The target is the morphogenetic protein from Dehalococcoides.

Target sequence: MSGEMVRATLKEKEEKTQTRRTRGLEKINSCPDDWELVAVFQDGLARFYNHVTGKELTIKCPYGGYGDRLWVKETFQTFRKDTAEEANNKFIAGQNLKSVNDLIEWGHMPSGHGELGVLYAADFGSWAYDIDSDLSPWRPSIFMPRWASRILLEITNIRIQRIQGITDEEAMAEGCPSERALDTDGKTILYSGYKPTFWFSELWDSIYAKRGHGWEKNDWVWVIEFKRVVTDITNPTPDGGNL

Starting minibinder: GEEERRKKRDLFLVFMWGAKKSVISFKKSLEEAGVDPKVAEILVENFDKMMLKMLIEFKKSLK

Structure prediction before any mutation:
């Protein structure tokens, strides 16, 4: 999940509650117009019918079903706590400071895995890419271990739709920025002069157009609806995955 | 070697974390002082830019 999408998920109000994914639908999306959705079930099974060939296909959602939990991977880096403490002590000594706690508050580091702490690129906004560093501080989200994840989601609904069927309200649930202005009658939501669905179509193309699966293909997607788990859950379910 | 590079990386990450926390703390101080939100936004943006410049110079000193 990108830093922008992570920040959208962590908001207290108007938070991101939906994500759209194509994993497992590749065969359907080779010819999306040939297929019809017959049914989708609470356990994450979806049945399709091809009205050109007469074939049926049942696909299990790789993310799970209703009630399953997903842990979120994001761009991160680990550090050794002993090295961090050594560095902090040298900084304090060099600045003639009287109190370590006033400079750096370690309470924001996750209670970690042994001697390791974790930092998340999403917390740094533009700094995450404005700092040209030979040290290359950030690791891709695909390498995040489960213990380093700070976001646990619970699936509240699984749907399937064609991507162009997304509504403005759903695009807001996907994380469209909420500082948009409404028109004077309150009927249109503007994202810097554009509709939320237009924002989503641009996001979609930024990810998928180079792979030949841009917005115009109108691919089938899993729509995963979720809520953030307020209480820390130590073990993901066996059928759960990650985002 | 590799251990020395990891120490430099960790040092930089800690300083980057501290700098970001300083920006957040500064913003909170302005809010608690009742500074006009529009003025506070400008001051925080300028402080953010200053801290970023400091971090870039600190990174150079680690080489």
């Amino acid at each position: 999940m990108s830093g922008e999408m992570v920040r959208a998920t962590l908001k207290e109000k108007e938070e991101k509650t939906q994500t759209r994914r194509t994993r497992g639908l590749e065969k359907i999306n080779s010819c999306p117009d040939d297929w019809e959705l017959v049914a989708v079930f609470q356990d994450g099974l979806a049945r399709f019918y091809n009205h050109v060939t007469g074939k049926e296909l049942t696909i299990k959602c790789p993310y799970g079903g209703y009630g399953d939990r997903l842990w979120v991977k994001e761009t991160f880096q680990t550090f050794r706590k002993d090295t961090a403490e050594e560095a902090n002590n040298k900084f304090i000594a060099g600045q003639n400071l009287k109190s370590v706690n006033d400079l750096i508050e370690w309470g924001h580091m996750p209670s970690g895995h042994g001697e390791l702490g974790v930092l998340y690129a999403a917390d740094f906004g533009s700094w995450a890419y404005d700092i040209d560093s030979d040290l290359s501080p950030w690791r891709p989200s695909i390498f995040m271990p489960r213990w380093a994840s700070r976001i646990l989601l619970e699936i509240t609904n699984i749907r399937i739709q064609r991507i162009q069927g997304i509504t403005d309200e759903e695009a807001m649930a996907e994380g469209c920025p909420s500082e948009r202005a409404l028109d004077t009658d309150g009927k249109t939501i503007l994202y810097s002069g554009y509709k939320p669905t237009f924002w989503f179509s641009e996001l979609w193309d930024s990810i998928y157009a180079k792979r030949g699966h841009g917005w115009e293909k109108n691919d089938w997607v899993w729509v995963i609806e979720f809520k953030r788990v307020v209480t820390d859950i130590t073990n993901p379910t066996p059928d759960g995955g990650n985002l | 070697g590799e251990e020395e590079r990891r120490k430099k990386r960790d040092l930089f990450l800690v300083f980057m974390w501290g700098a970001k926390k300083s920006v957040i703390s500064f913003k909170k101080s302005l809010e608690e002082a009742g500074v006009d939100p529009k003025v506070a936004e400008i001051l925080v943006e300028n402080f953010d830019k200053m801290m970023l410049k400091m971090l870039i110079e600190f990174k150079k000193s680690l080489k």

All structures and binding outcomes here are computed predictions, not experimental measurements.

## Variant 1

R9M, D48T and K63Q together reduce predicted binding relative to the starting design, which remains the incumbent. Binder R9, in the first helix, hydrogen-bonds to target Q77 and the backbone of T78, whereas methionine keeps only the contact with target P137. In the second helix, T48 still touches target W127 but loses the hydrogen bond that aspartate makes to it. These lost bonds plausibly outweigh new salt bridges from binder E3 and D10 to target R80.

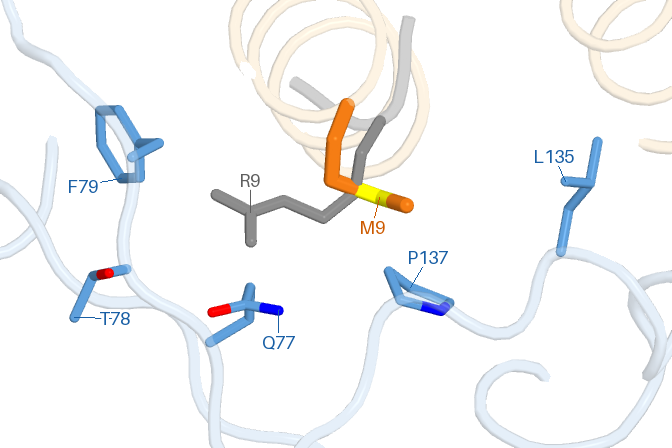
R9M near target Q77, T78 and P137, with the old side chain gray, the new one orange and target residues blue. The close-ups each come from a single predicted structure, whose polar contacts are dashed; some don't hold up in repeat predictions, and the text doesn't count them.

## Variant 2

With R5Q, K21I and L55I, computed binding goes down, and the incumbent stays. Binder K21 has no stable partner, while isoleucine there reaches a hydrophobic patch of target F91, L103 and W106. However, binder position 55 leaves target W127, the pose shifts, and binder D10 loses its hydrogen bond to the backbone of target R80. The new patch may not repay the loss of established contacts.

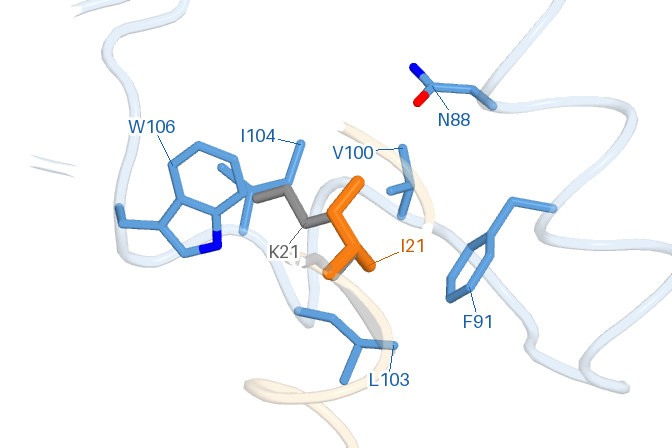
K21I near target F91, L103 and W106, with the old binder laid onto the new pose.

## Variant 3

The predicted effect of K8R, K20Q and K63R is negative, so none is kept. Binder Q20 lies against target F124 and W127, as the lysine does, and adds a hydrogen bond to the backbone of target D123. At the binder's tip, R63 gains a salt bridge with target D132, while R8 gives up only a faint contact with target L135. The contacts do not explain the decline.

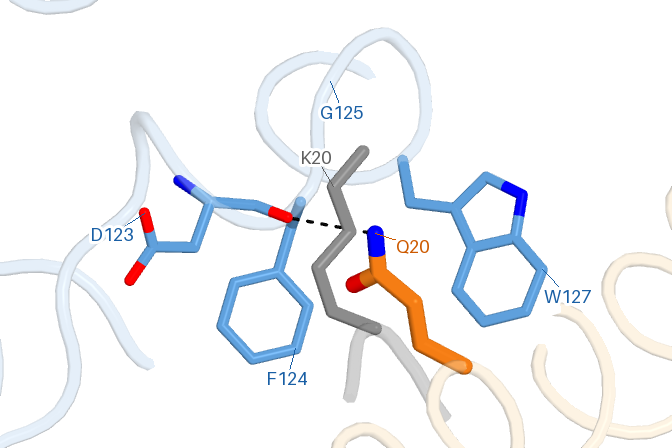
K20Q beside target D123, F124 and W127.

## Variant 4

R5G, K21E and V23Y are computed to be strongly unfavorable, and the incumbent holds. No reliable pose emerges, so only the old contacts offer clues. Binder R5 and K21 have no lasting partners, but V23 rests on target W127, where tyrosine may be too bulky. Glycine could also weaken the first helix, since its flexible backbone favors unfolding.

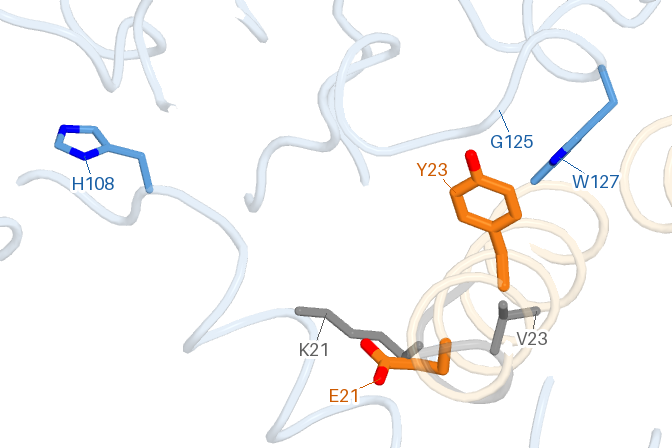
K21E and V23Y, shown with target H108, G125 and W127.

## Variant 5

Predicted binding is reduced by K20A, V23S and K59R, which are discarded. Binder A20 still meets target F124 and W127, but the small, polar S23 no longer reaches W127. Binder R59 trades the lysine's hydrogen bond to the backbone of target D132 for contact with L135. Binder D48 also loses its hydrogen bond to target W127, and binder L52 its contact with that ring, suggesting that the grip around this tryptophan loosens.

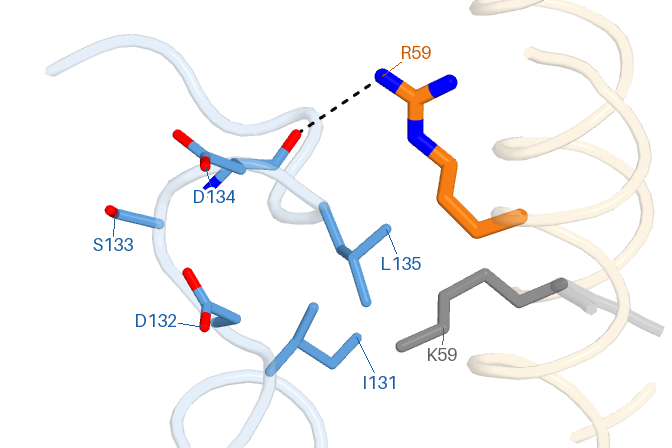
K59R beside target D132, S133 and L135.

## Variant 6

K21Q, S22A and L52F improve predicted binding, and this variant becomes the incumbent. Binder F52 touches the same target residues as the leucine, W127, D130 and I131, but its broad ring may cover them better. Binder Q21 picks up target W106. A22 stays out of the interface, although alanine generally favors a helix more than serine does. Any of these could contribute to the gain.

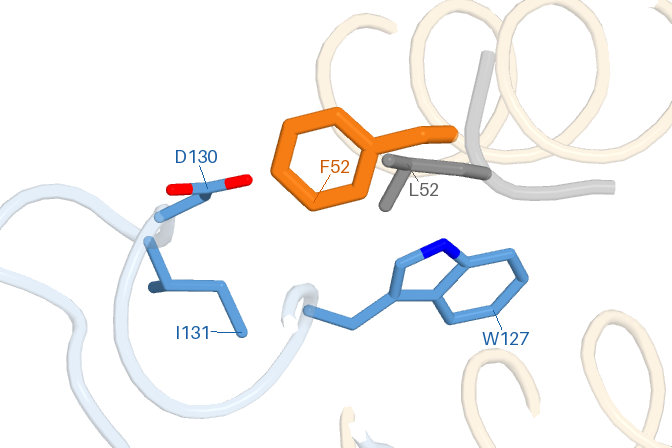
L52F against target W127, D130 and I131.

## Variant 7

Computed binding drops sharply with F12M, V14I and D48W, leaving the incumbent in place. Binder F12 rests on target I131 and P137, whereas methionine only grazes I131 and L135. Binder I14 gains target F79 and T83 but loses L103. W48 adds contact with target F124 at the cost of the hydrogen bond to W127. The pose shifts and binder R9 releases the backbone of target T78, so the added bulk does not appear to make up for the lost anchors.

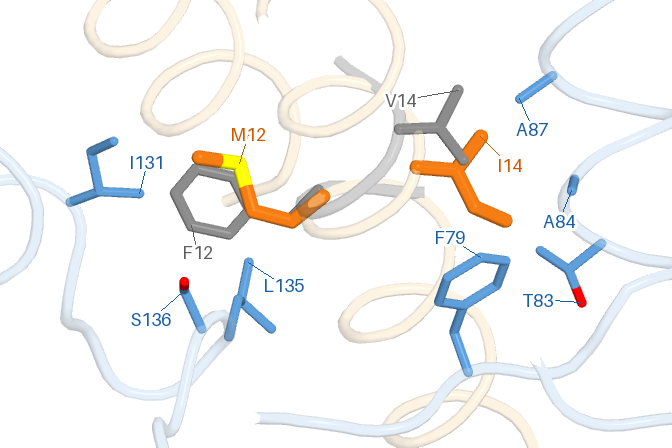
V14I and F12M with target F79, T83, A84, A87, I131 and L135.

## Variant 8

F15Y, A19V and F52I have a large negative predicted effect and are not adopted. Binder I52 keeps target W127 but loses D130 and I131, and V19 loses the contact that alanine has with W127. In the shifted pose, binder position 15 moves from target F91 to V100. Valine and isoleucine both branch close to the backbone, a shape that may fit poorly at these two sites beside the target tryptophan.

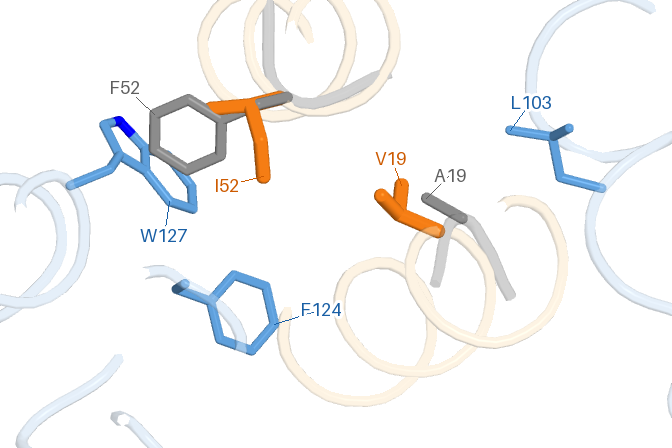
F52I and A19V near target F124 and W127, with the old binder laid onto the new pose.

## Variant 9

The combination of R9K, W17F and K63Q is predicted to be harmful, so the incumbent stands. Binder W17 spans target D102, L103, W106, L119 and F124, and the smaller phenylalanine loses D102 and F124. Binder K20 also loses its hydrogen bond to the backbone of target F124. K9 keeps the bond to target T78 but leaves Q77 and P137, while Q63 still touches target L135. An underfilled site at binder position 17 is a reasonable suspect.

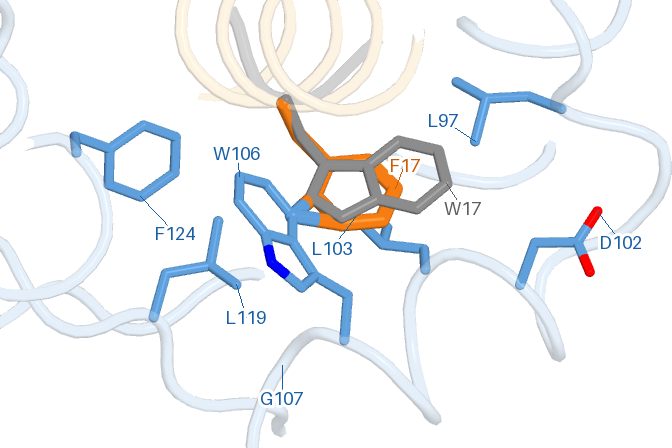
W17F among target D102, L103, W106, L119 and F124.

## Variant 10

With R9K, V14L and F15Y, computed binding goes up, and these mutations join the incumbent. Binder L14 keeps valine's contacts with target A84, A87 and L103 and extends to F79 and T83. Isoleucine reaches those two as well in variant 7, but there L103 is lost. Binder K9 holds target Q77 and the backbone of T78, and Y15 stays on target F91. Since R9K and F15Y each appear in an earlier setback, the leucine's fuller packing is a tempting explanation, though it is not tested alone.

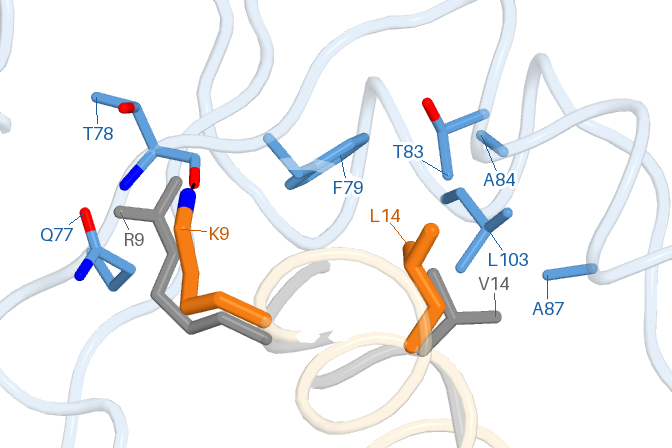
V14L and R9K with target Q77, T78, F79, T83, A84, A87 and L103.

## Variant 11

L13V, L14E and L55V greatly reduce predicted binding, and the incumbent is retained. Binder L13 sits among target Q77, F79, L119, P137 and W138, of which the shorter valine reaches only F79 and L119. Binder E14 hydrogen-bonds to the backbone of target N88 but loses F79, T83 and L103. V55 still touches target W127. The pose shifts, probably because a smaller side chain and a charged one replace leucines that suit this largely nonpolar surface.

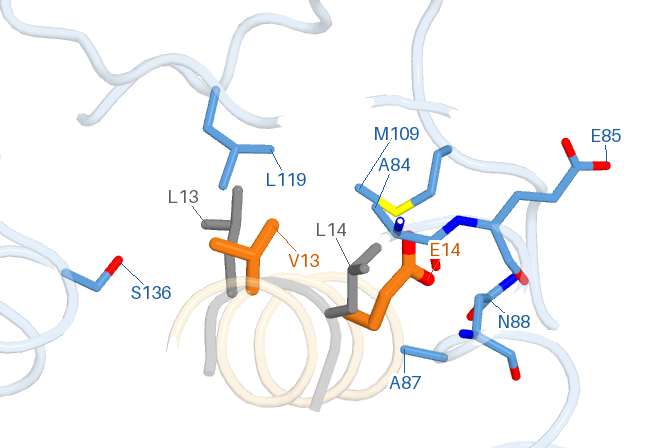
L14E and L13V with target A84, A87, N88 and L119.

## Variant 12

A19N, S25N and L55I are computed to be favorable and are carried into a new incumbent. Binder N19 and I55 touch target W127, just as their predecessors do, and position 25 remains without a stable partner. The contacts offer no clear reason for the gain. In variant 2, I55 loses W127 in a shifted pose, so its fit seems to depend on the surrounding sequence.

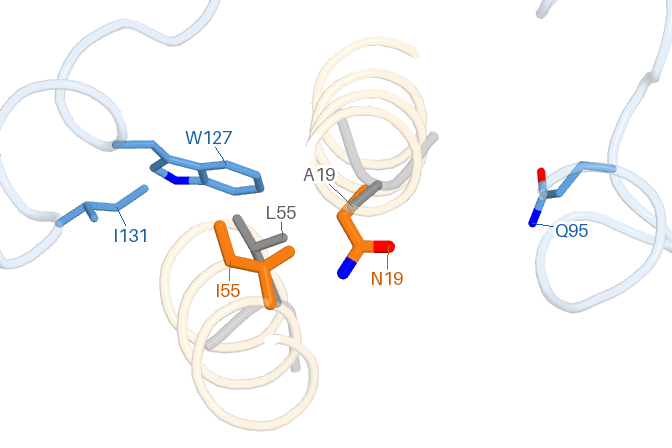
L55I and A19N near target W127 and I131.

## Variant 13

Predicted binding is reduced with K7E, K9H and D48W, and the incumbent carries on. Reversing the charge at binder position 7 removes a salt bridge with target E86. Binder H9 keeps the bond to target T78 and adds hydrogen bonds to S136 and the backbone of L135. W48 contacts target F124 instead of bonding to W127, and the pose shifts. The new bonds seemingly fail to offset the lost pairings with target E86 and W127.

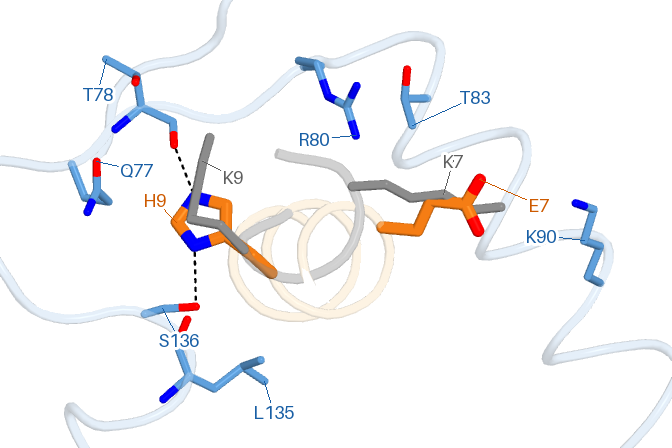
K9H and K7E with target Q77, T78, R80, L135 and S136.

## Variant 14

K9R, K20R and I55F are predicted to be very harmful and are dropped. The complex has no dependable pose to inspect. Arginine at binder position 9 is accommodated in earlier incumbents, which points suspicion at the other mutations. Binder K20 and I55 both lie against target W127, and larger side chains may crowd it or disturb K20's hydrogen bond to the backbone of target F124.

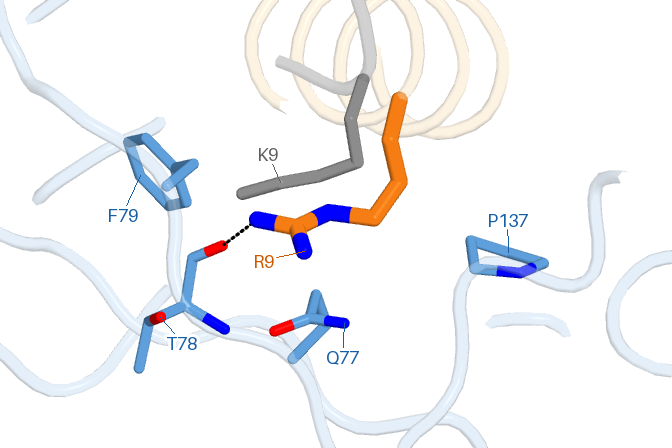
K9R near target Q77, T78, F79 and P137.

## Variant 15

With R6Q, L13Y and L14K, computed binding falls steeply, and the incumbent is unchanged. Again the pose is too uncertain to read. R6Q removes a positive charge close to target R80, which should in principle ease repulsion. However, tyrosine may overfill binder L13's site by target P137 and W138, and lysine brings a charge to binder L14's site by target F79, A84 and A87.

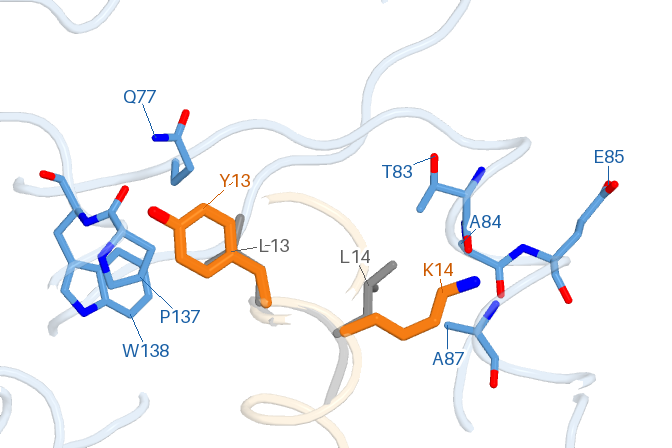
L13Y and L14K near target Q77, A84, A87, P137 and W138, with the variant laid onto the earlier design's pose.

## What the predictions favor

The best design is variant 12, with a confidently modelled interface and far better predicted binding than the start. It carries R9K, V14L, F15Y, A19N, K21Q, S22A, S25N, L52F and L55I.

Final sequence: GEEERRKKKDLFLLYMWGNKQAVINFKKSLEEAGVDPKVAEILVENFDKMMFKMIIEFKKSLK

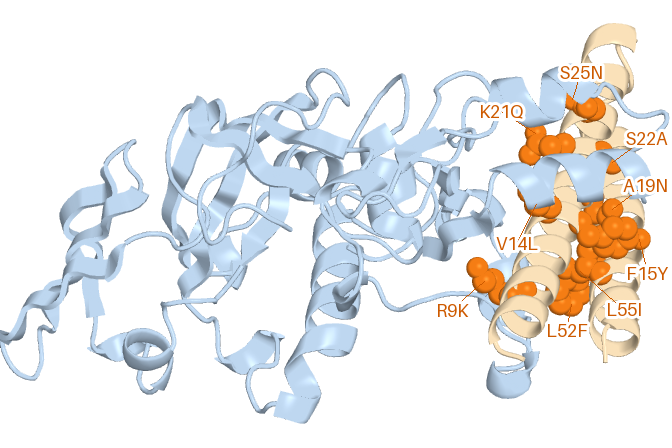
The final complex, with the target pale blue, the binder pale orange and side chains that differ from the start as orange spheres.

Because mutations always arrive together, preferences at single positions are inferences. The predictions favor a hydrophobic face on the binder's first helix: F12 on target P137, L13 among target F79, L119, P137 and W138, and L14 against target F79, T83, A84 and A87. An aromatic ring at binder position 15 covers target F91, and the large W17 spans target L103, L119 and F124.

Target W127 is the other focus, surrounded by binder M16, N19, K20, V23, D48, M51, F52 and I55. Here the favored arrangement has an aromatic ring at 52, aliphatic side chains at 23 and 55, and aspartate at 48 to accept a hydrogen bond. Polar anchors complete the interface: binder K7 pairs with target E86, while binder K9, D10 and K20 bond to the backbone of target T78, R80 and F124, respectively.

The predictions argue against charge at binder position 14, a smaller or bulkier residue at 13, a smaller ring at 17, and replacing K20 or D48. Extra salt bridges and hydrogen bonds do not by themselves improve computed binding, and the favored variants refine the packing while preserving the existing pose.